The starting design is a nanobody that sits against the β-strands of a bacterial regulatory protein, using all three CDRs and part of its framework.

Target sequence: MKLPIDTTGMTFLAAGPPEPVLDYESKTPKVDENGAPLHSVQLVALNDGGAEVISVKVAGQPKGVSQGTTVKVAGLVATPWSMGDRSGVAYRADQIEPSQASRSAS

Starting nanobody: EVQLVESGGGLVQPGRSLTLSCAASGFFTEDSLPTWYRQAPGKQRELVAFILNGLTKYADSVKGRFTISRDNAKNSIYLQMNSLRPEDTALYYCAAQERDGPENETSDKYWGQGTQVTVSS

This is the structural model for those sequences.
């Protein structure tokens, strides 16, 4: 089940640059359902309740994202998973981009 | 089981400084998100600061006065609190997220018992 996340009132900070998602054994890029290479960005999600760290996968390579960049996350979706006595949430987004791309500097 | 132990709280006069420490029984990793929170009597818990792999962030109310740092060799994080005000009076505690496997999205937070900071009026 895919659960869209309401990002209203949330701020996202990138904890590092986008990293390619690679298959461990073959060392080839993992791809989405359309064959696009995946990248992962570690983000700190901030809201009134505090801070949480998540890893978000996105197709392609987000541009202009490095440690400390405030980003806008479009189409953020959580997919809960469980395997035996373990569970977690996988995060995917349609797009990750800097939220303050210097609009005032133009 | 991860245990977090805070220390360094106390009673201080306004304008003075304190350094809080949080020692972990396990290792703080880049995925653990070491964080300081505080809770004043009758108020909701609030985020004070976090440090993640060199990235630091502060609540607006403490920015410029507080500094978070990490010492990986000692499995510890610190909160340097300068120019303390009566409004900083609170129970301060550290938190970290439990990390299992590569996805790390199944985090429960671990909380220390807290260390009291009282800034006398």
């Amino acid at each position: 089940m895919k659960l869209p996340i309401d990002t209203t009132g949330m701020t996202f900070l990138a904890a590092g640059p986008p990293e390619p998602v690679l298959d461990y054994e073959s060392k080839t890029p993992k791809v989405d359902e359309n064959g696009a290479p995946l990248h992962s960005v570690q983000l700190v999600a901030l809201n009134d309740g505090g801070a949480e760290v998540i890893s978000v996968k996105v197709a392609g390579q987000p541009k202009g994202v490095s440690q400390g960049t405030t980003v806008k996350v479009a189409g953020l979706v959580a997919t809960p998973w469980s395997m035996g006595d373990r569970s977690g949430v996988a995060y995917r987004a349609d797009q990750i981009e800097p939220s303050q791309a210097s609009r005032s500097a133009s | 089981e991860v245990q977090l132990v805070e220390s360094g709280g106390g009673l201080v006069q306004p304008g003075r400084s304190l350094t809080l420490s949080c020692a972990a029984s396990g290792f703080f990793t880049e995925d653990s998100l070491p964080t300081w929170y505080r809770q004043a009597p009758g108020k909701q818990r609030e985020l004070v600061a976090f440090i993640l792999n060199g990235l630091t962030k502060y609540a607006d109310s403490v920015k410029g006065r507080f500094t978070i740092s990490r010492d990986n060799a000692k499995n510890s994080i610190y909160l340097q609190m300068n120019s303390l005000r009566p409004e900083d009076t609170a129970l301060y505690y550290c938190a970290a997220q439990e990390r299992d496997g590569p996805e790390n999205e199944t985090s429960d937070k671990y909380w220390g018992q807290g260390t009291q900071v009282t800034v006398s009026s």

Binder residues Leu33, Tyr37, Leu47 and Phe50 cover a largely nonpolar patch around target Val44, Leu46, Ala51 and Val53. CDR2 reaches target Ala15 and Gln67, while CDR3 hydrogen-bonds to strand backbone and forms a salt bridge with target Lys57. Numbering runs sequentially along each chain and follows no antibody scheme.

All structures and outcomes here are computed, and none has been tested experimentally. Each mutant is compared with its parent, the best design up to that point.

## Mutant 1

Is the effect of L33Y+Q97M on predicted affinity enhancing, neutral or detrimental?

Prediction: Strongly detrimental. In the parent, Leu33 rests against target Val44, Ala51, Glu52 and Val53, and Gln97 hydrogen-bonds to the backbone of that same Val53. The mutant cannot be placed reliably, and the loss cannot be assigned to either mutation.

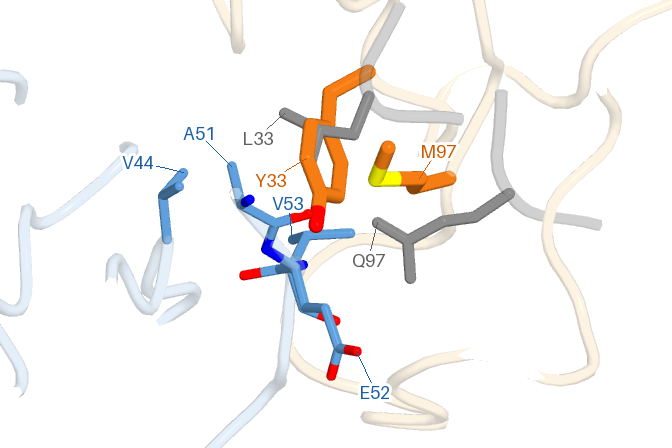
L33Y+Q97M overlaid on the parent's pose, with old side chains gray, new ones orange, and target Val44, Ala51, Glu52 and Val53 blue. Here and below, any dashes link polar atoms that lie close in one sampled model; the text goes by what most predictions agree on, which may be fewer bonds.

## Mutant 2

What verdict would you give F50Y+L55I for binding the target?

Prediction: Unfavourable; modelled binding goes down. The parent's Phe50 covers target Val44, Leu46 and Ala51, and its Leu55 meets target Gln67 and Gly68. A hydroxyl may be costly to bury on the nonpolar patch, but the mutant's pose is uncertain and Ile55 could also be responsible.

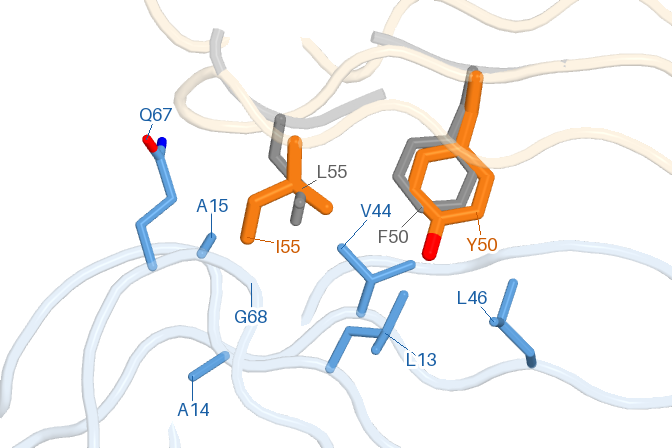
F50Y+L55I overlaid on the parent's pose, near target Val44, Leu46, Gln67 and Gly68.

## Mutant 3

Does L55S+N104Q undermine what the parent already does well?

Prediction: Yes, it severely undermines computed binding. Serine probably cannot match the packing of binder Leu55 against target Gln67 and Gly68, whereas binder Asn104 only grazes target Ser55. With no dependable pose, however, either mutation could contribute.

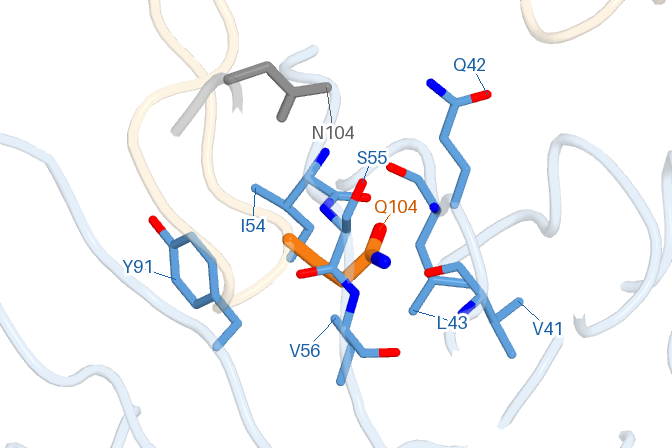
N104Q overlaid on the parent's pose, near target Gln42, Ile54 and Ser55.

## Mutant 4

Does R99A do anything to binding at all?

Prediction: Yes, it is expected to weaken it, so the starting design remains the parent. Binder Arg99 leans on target Val53, presumably through its hydrocarbon stem. The mutant's placement is uncertain, but alanine is probably too short to keep that contact.

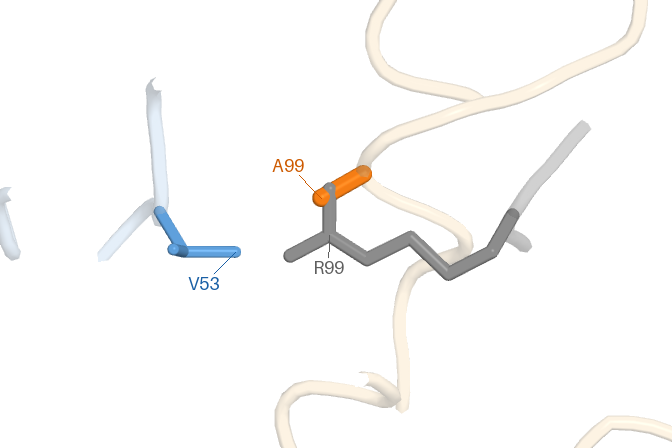
R99A overlaid on the parent's pose, beside target Val53.

## Mutant 5

How would you classify the effect of R99L on predicted affinity?

Prediction: Enhancing. Where arginine packs against target Val53, leucine also reaches Gln42, Ile54 and Ser55. Elsewhere, binder Asn53 gains a hydrogen bond to target Gln42, and binder Thr106 trades one with the target backbone at Ser87 for one at Val53. Together with R99A, this suggests that the site rewards nonpolar bulk more than charge. R99L is carried forward.

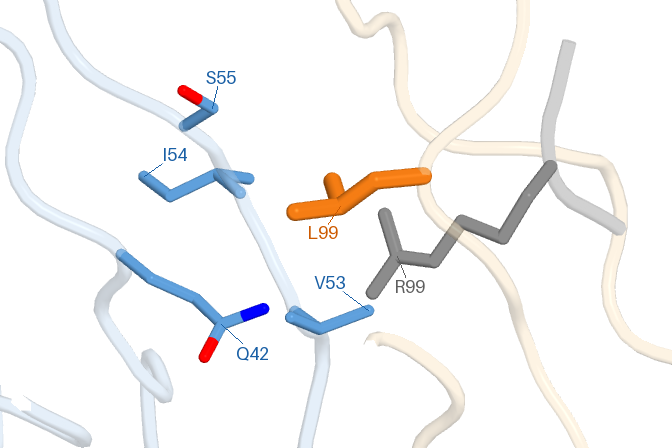
R99L with the old binder overlaid on the new pose, near target Gln42, Val53, Ile54 and Ser55.

## Mutant 6

What is your verdict on L52I+N53K?

Prediction: Favourable; computed binding goes up. Binder Ile52 still touches target Ala15, and binder Lys53 keeps the hydrogen bonds to target Gln42 and Gln67. Nearby, binder Leu55 regains contact with target Gly68. Such similar contacts do little to explain the gain or divide the credit. Both mutations join the parent.

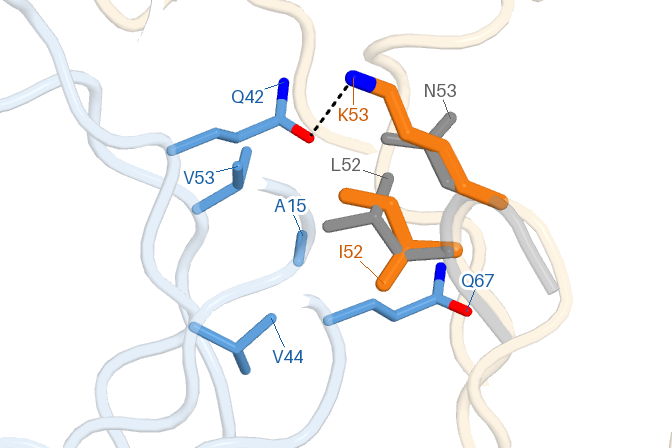
L52I+N53K beside target Ala15, Gln42 and Gln67.

## Mutant 7

Does P102D undermine the parent's hold on the target?

Prediction: No, modelled binding keeps pace. Binder Pro102 only brushes target Tyr24, whereas aspartate hydrogen-bonds to target Ser40 and lies against target Lys57. Other CDR3 contacts are both made and broken, which may even out the result. The mutation is not kept.

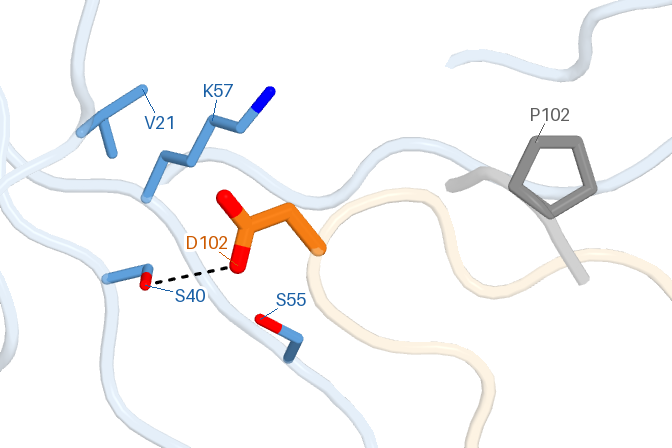
P102D with the old binder overlaid on the new pose, near target Ser40 and Lys57.

## Mutant 8

Does Q97Y+E103D change binding at all?

Prediction: Not really, it comes out neutral. Binder Tyr97 still packs against target Glu52 and Val53, without glutamine's hydrogen bond to the backbone. The shorter Asp103 keeps the binder's salt bridge to target Lys57 but loses the one to target Lys30. A new hydrogen bond from binder Glu105 to target Trp81 may compensate. The parent stays.

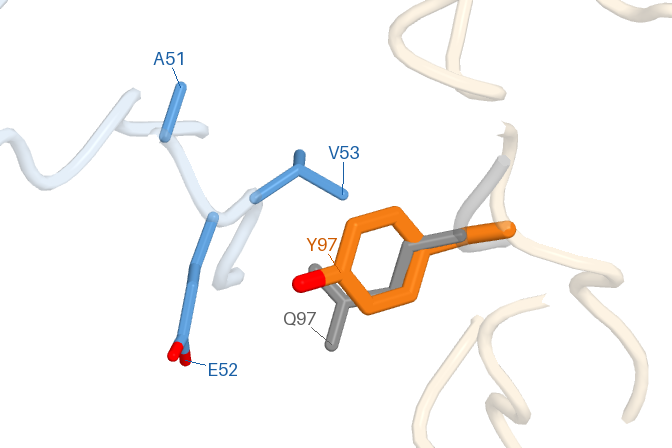
Q97Y beside target Ala51, Glu52 and Val53.

## Mutant 9

Is L33Y+G101R enhancing, neutral or detrimental for predicted affinity?

Prediction: Neutral. Binder Tyr33 keeps contact with target Val53 but exchanges leucine's other partners for target Gln42. Binder Arg101 forms a salt bridge with target Glu19, where glycine hardly touched the target. Tyrosine is therefore tolerable in this setting, perhaps with help from that bridge. Neither mutation is kept.

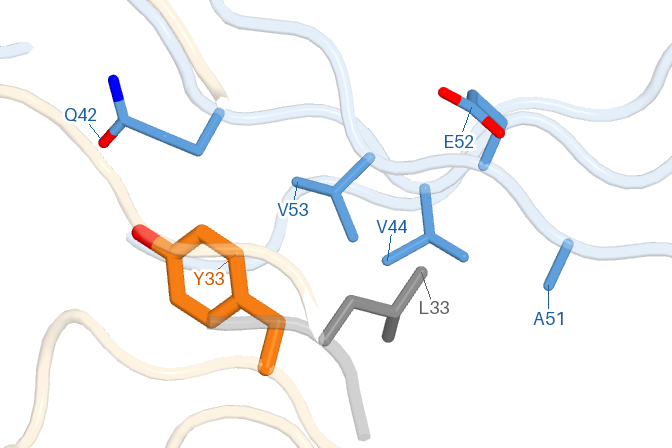
L33Y beside target Gln42, Val44, Ala51, Glu52 and Val53.

## Mutant 10

What verdict does D31N earn for binding the target?

Prediction: Neutral; computed binding is flat. The parent's Asp31 only skims target Gln42, while asparagine hydrogen-bonds to it. Binder Glu103, however, loses its backbone hydrogen bond to target Lys57, possibly cancelling the benefit. The parent is unchanged.

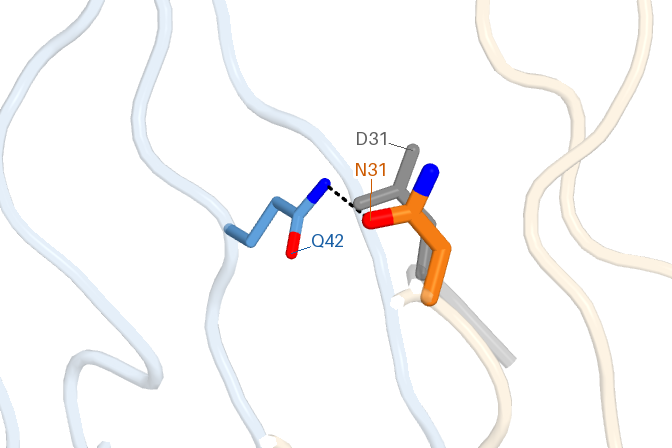
D31N beside target Gln42.

## Mutant 11

Does I52W+T106W undermine what the parent does well?

Prediction: Yes, expected binding falls sharply. Binder position 52 moves from target Ala15 to Gln42. Binder Trp106 gives up threonine's hydrogen bond to the target's Val53 backbone, instead meeting target Gln42, Ile54 and Ser55. The nanobody shifts, and its Leu33 loses target Val44, Ala51 and Glu52. One or both large rings probably lever it off this patch.

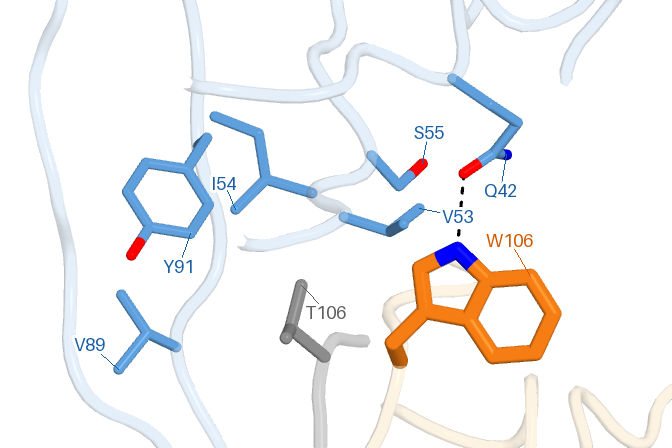
T106W beside target Gln42, Val53, Ile54 and Ser55.

## Mutant 12

Does L33K+T106H have any effect on binding?

Prediction: Yes, it greatly weakens modelled binding. Lysine brings a charge to the mostly nonpolar site of binder Leu33, and histidine replaces a threonine that bonds to the target's Val53 backbone. Either could hurt, and no reliable pose emerges to tell them apart.

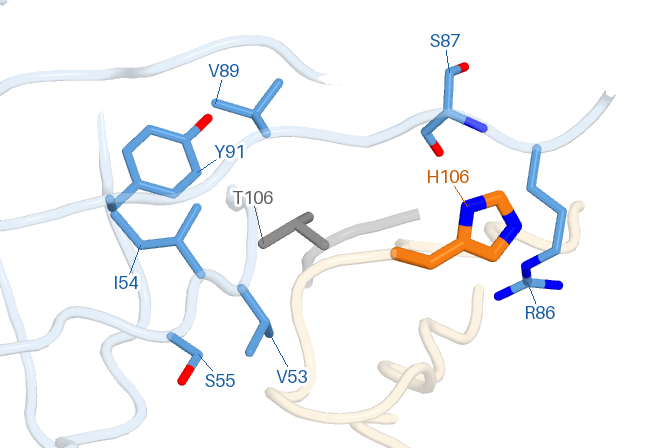
T106H near target Val53, Ser87 and Val89.

## Mutant 13

How would you classify D31N+Q97L for predicted affinity?

Prediction: Neutral. Binder Asn31 again hydrogen-bonds to target Gln42. Binder Leu97 keeps the packing against target Glu52 and Val53 but cannot make glutamine's hydrogen bond. Binder Glu105 gains a salt bridge to target Lys57 while binder Leu99 loses some packing, so the changes may balance. Neither mutation is carried forward.

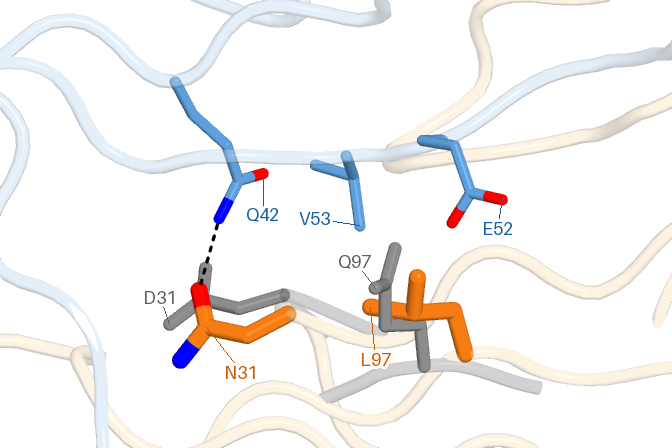
D31N+Q97L beside target Gln42, Glu52 and Val53.

## Mutant 14

What verdict would you give I52L+Q97K?

Prediction: Unfavourable; computed binding drops. Restored to leucine, binder position 52 still touches target Ala15. Binder Lys97 gains a salt bridge to target Glu52 but loses the hydrogen bond to the Val53 backbone, and CDR2 loses contacts with target Gln67 and Gly68. The new charge pairing apparently does not cover these losses.

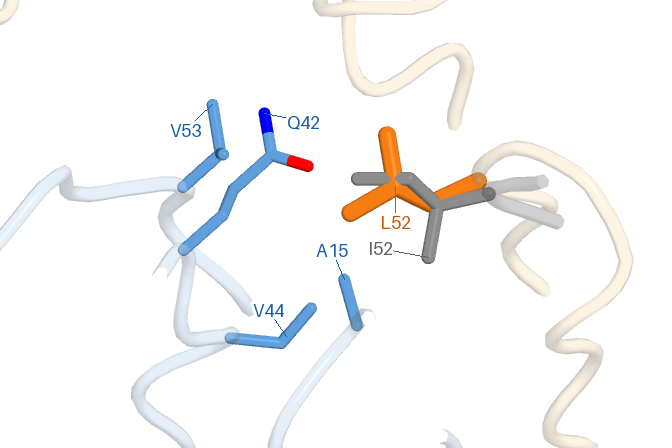
I52L beside target Ala15, Gln42, Val44 and Val53.

## Mutant 15

Does L33R+I52V undermine the parent's fit to the target?

Prediction: Yes, modelled binding suffers badly. Arginine, like lysine earlier, puts a charge where binder Leu33 meets target Val44, Ala51 and Val53. The smaller valine may also reach target Ala15 less well than isoleucine. Both explanations are tentative, as the mutant has no trustworthy pose.

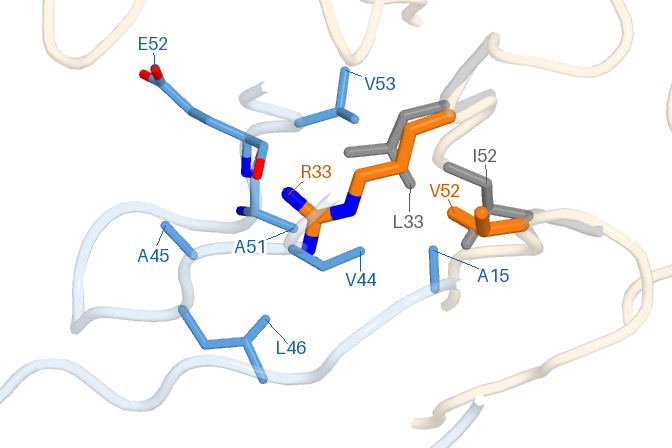
L33R+I52V overlaid on the parent's pose, near target Ala15, Val44, Ala51 and Val53.

## Mutant 16

Does P34S+N104S do anything to binding at all?

Prediction: Yes, it is expected to strengthen it greatly. Binder position 34 has no lasting target contact before or after, and position 104 only grazes target Ser55 in both, so direct contacts do not explain the gain. Elsewhere, binder Phe50 picks up target Leu13 and binder Glu105 forms a salt bridge with target Lys57, though some other packing is lost. One or both serines may let the loops settle differently. Both are kept.

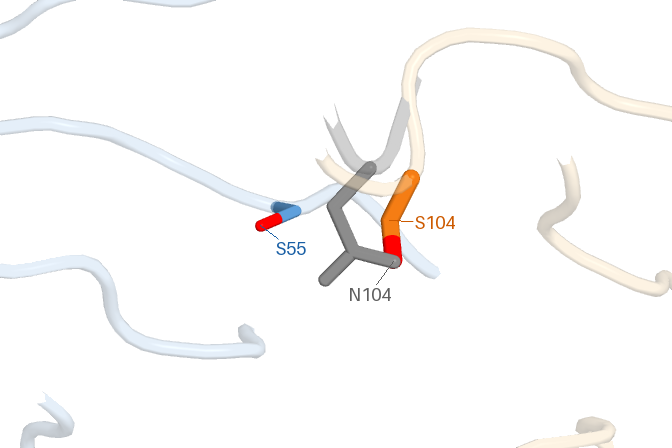
N104S beside target Ser55.

## What the target wants

The best design overall carries P34S+L52I+N53K+R99L+N104S. Its interface is modelled with confidence, and its predicted binding is far better than the starting design's.

Final nanobody: EVQLVESGGGLVQPGRSLTLSCAASGFFTEDSLSTWYRQAPGKQRELVAFIIKGLTKYADSVKGRFTISRDNAKNSIYLQMNSLRPEDTALYYCAAQELDGPESETSDKYWGQGTQVTVSS

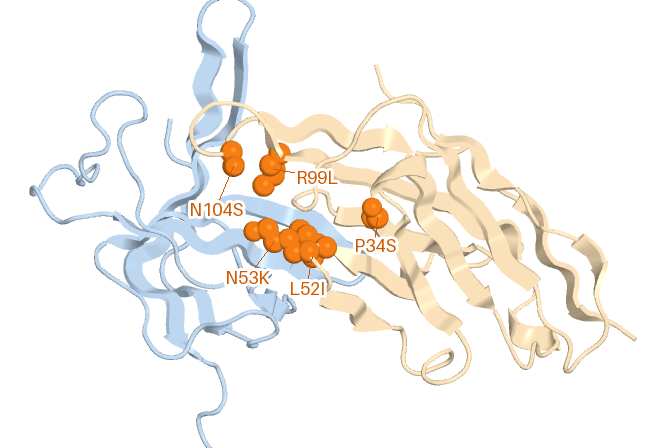
The final complex, with the target pale blue, the binder pale orange and side chains that differ from the start as orange spheres.

The predictions favour nonpolar side chains over the target's strands, with binder Leu33, Leu47, Phe50, Ile52 and Leu99 covering the surface around target Val44, Leu46, Ala51 and Val53. The clearest evidence is at binder position 99, where leucine beats arginine and arginine beats alanine. At the edge, binder Lys53 and Leu55 engage target Gln42, Gln67 and Gly68.

Around that core, binder Tyr37, Gln97 and Thr106 hydrogen-bond to the target backbone, although position 97 also accepts leucine or tyrosine in the pairs tried. The binder's acidic Glu103 and Glu105 pair with target lysines, and its Lys109 pairs with target Glu52. Serines at binder positions 34 and 104 are favoured together.

The predictions argue against positive charge at binder position 33, tryptophans at 52 and 106, and more tentatively Tyr50, Ser55 and Lys97, although each was tried only alongside another mutation. They favour preserving the nonpolar packing, since an added hydrogen bond or salt bridge often brings no net gain.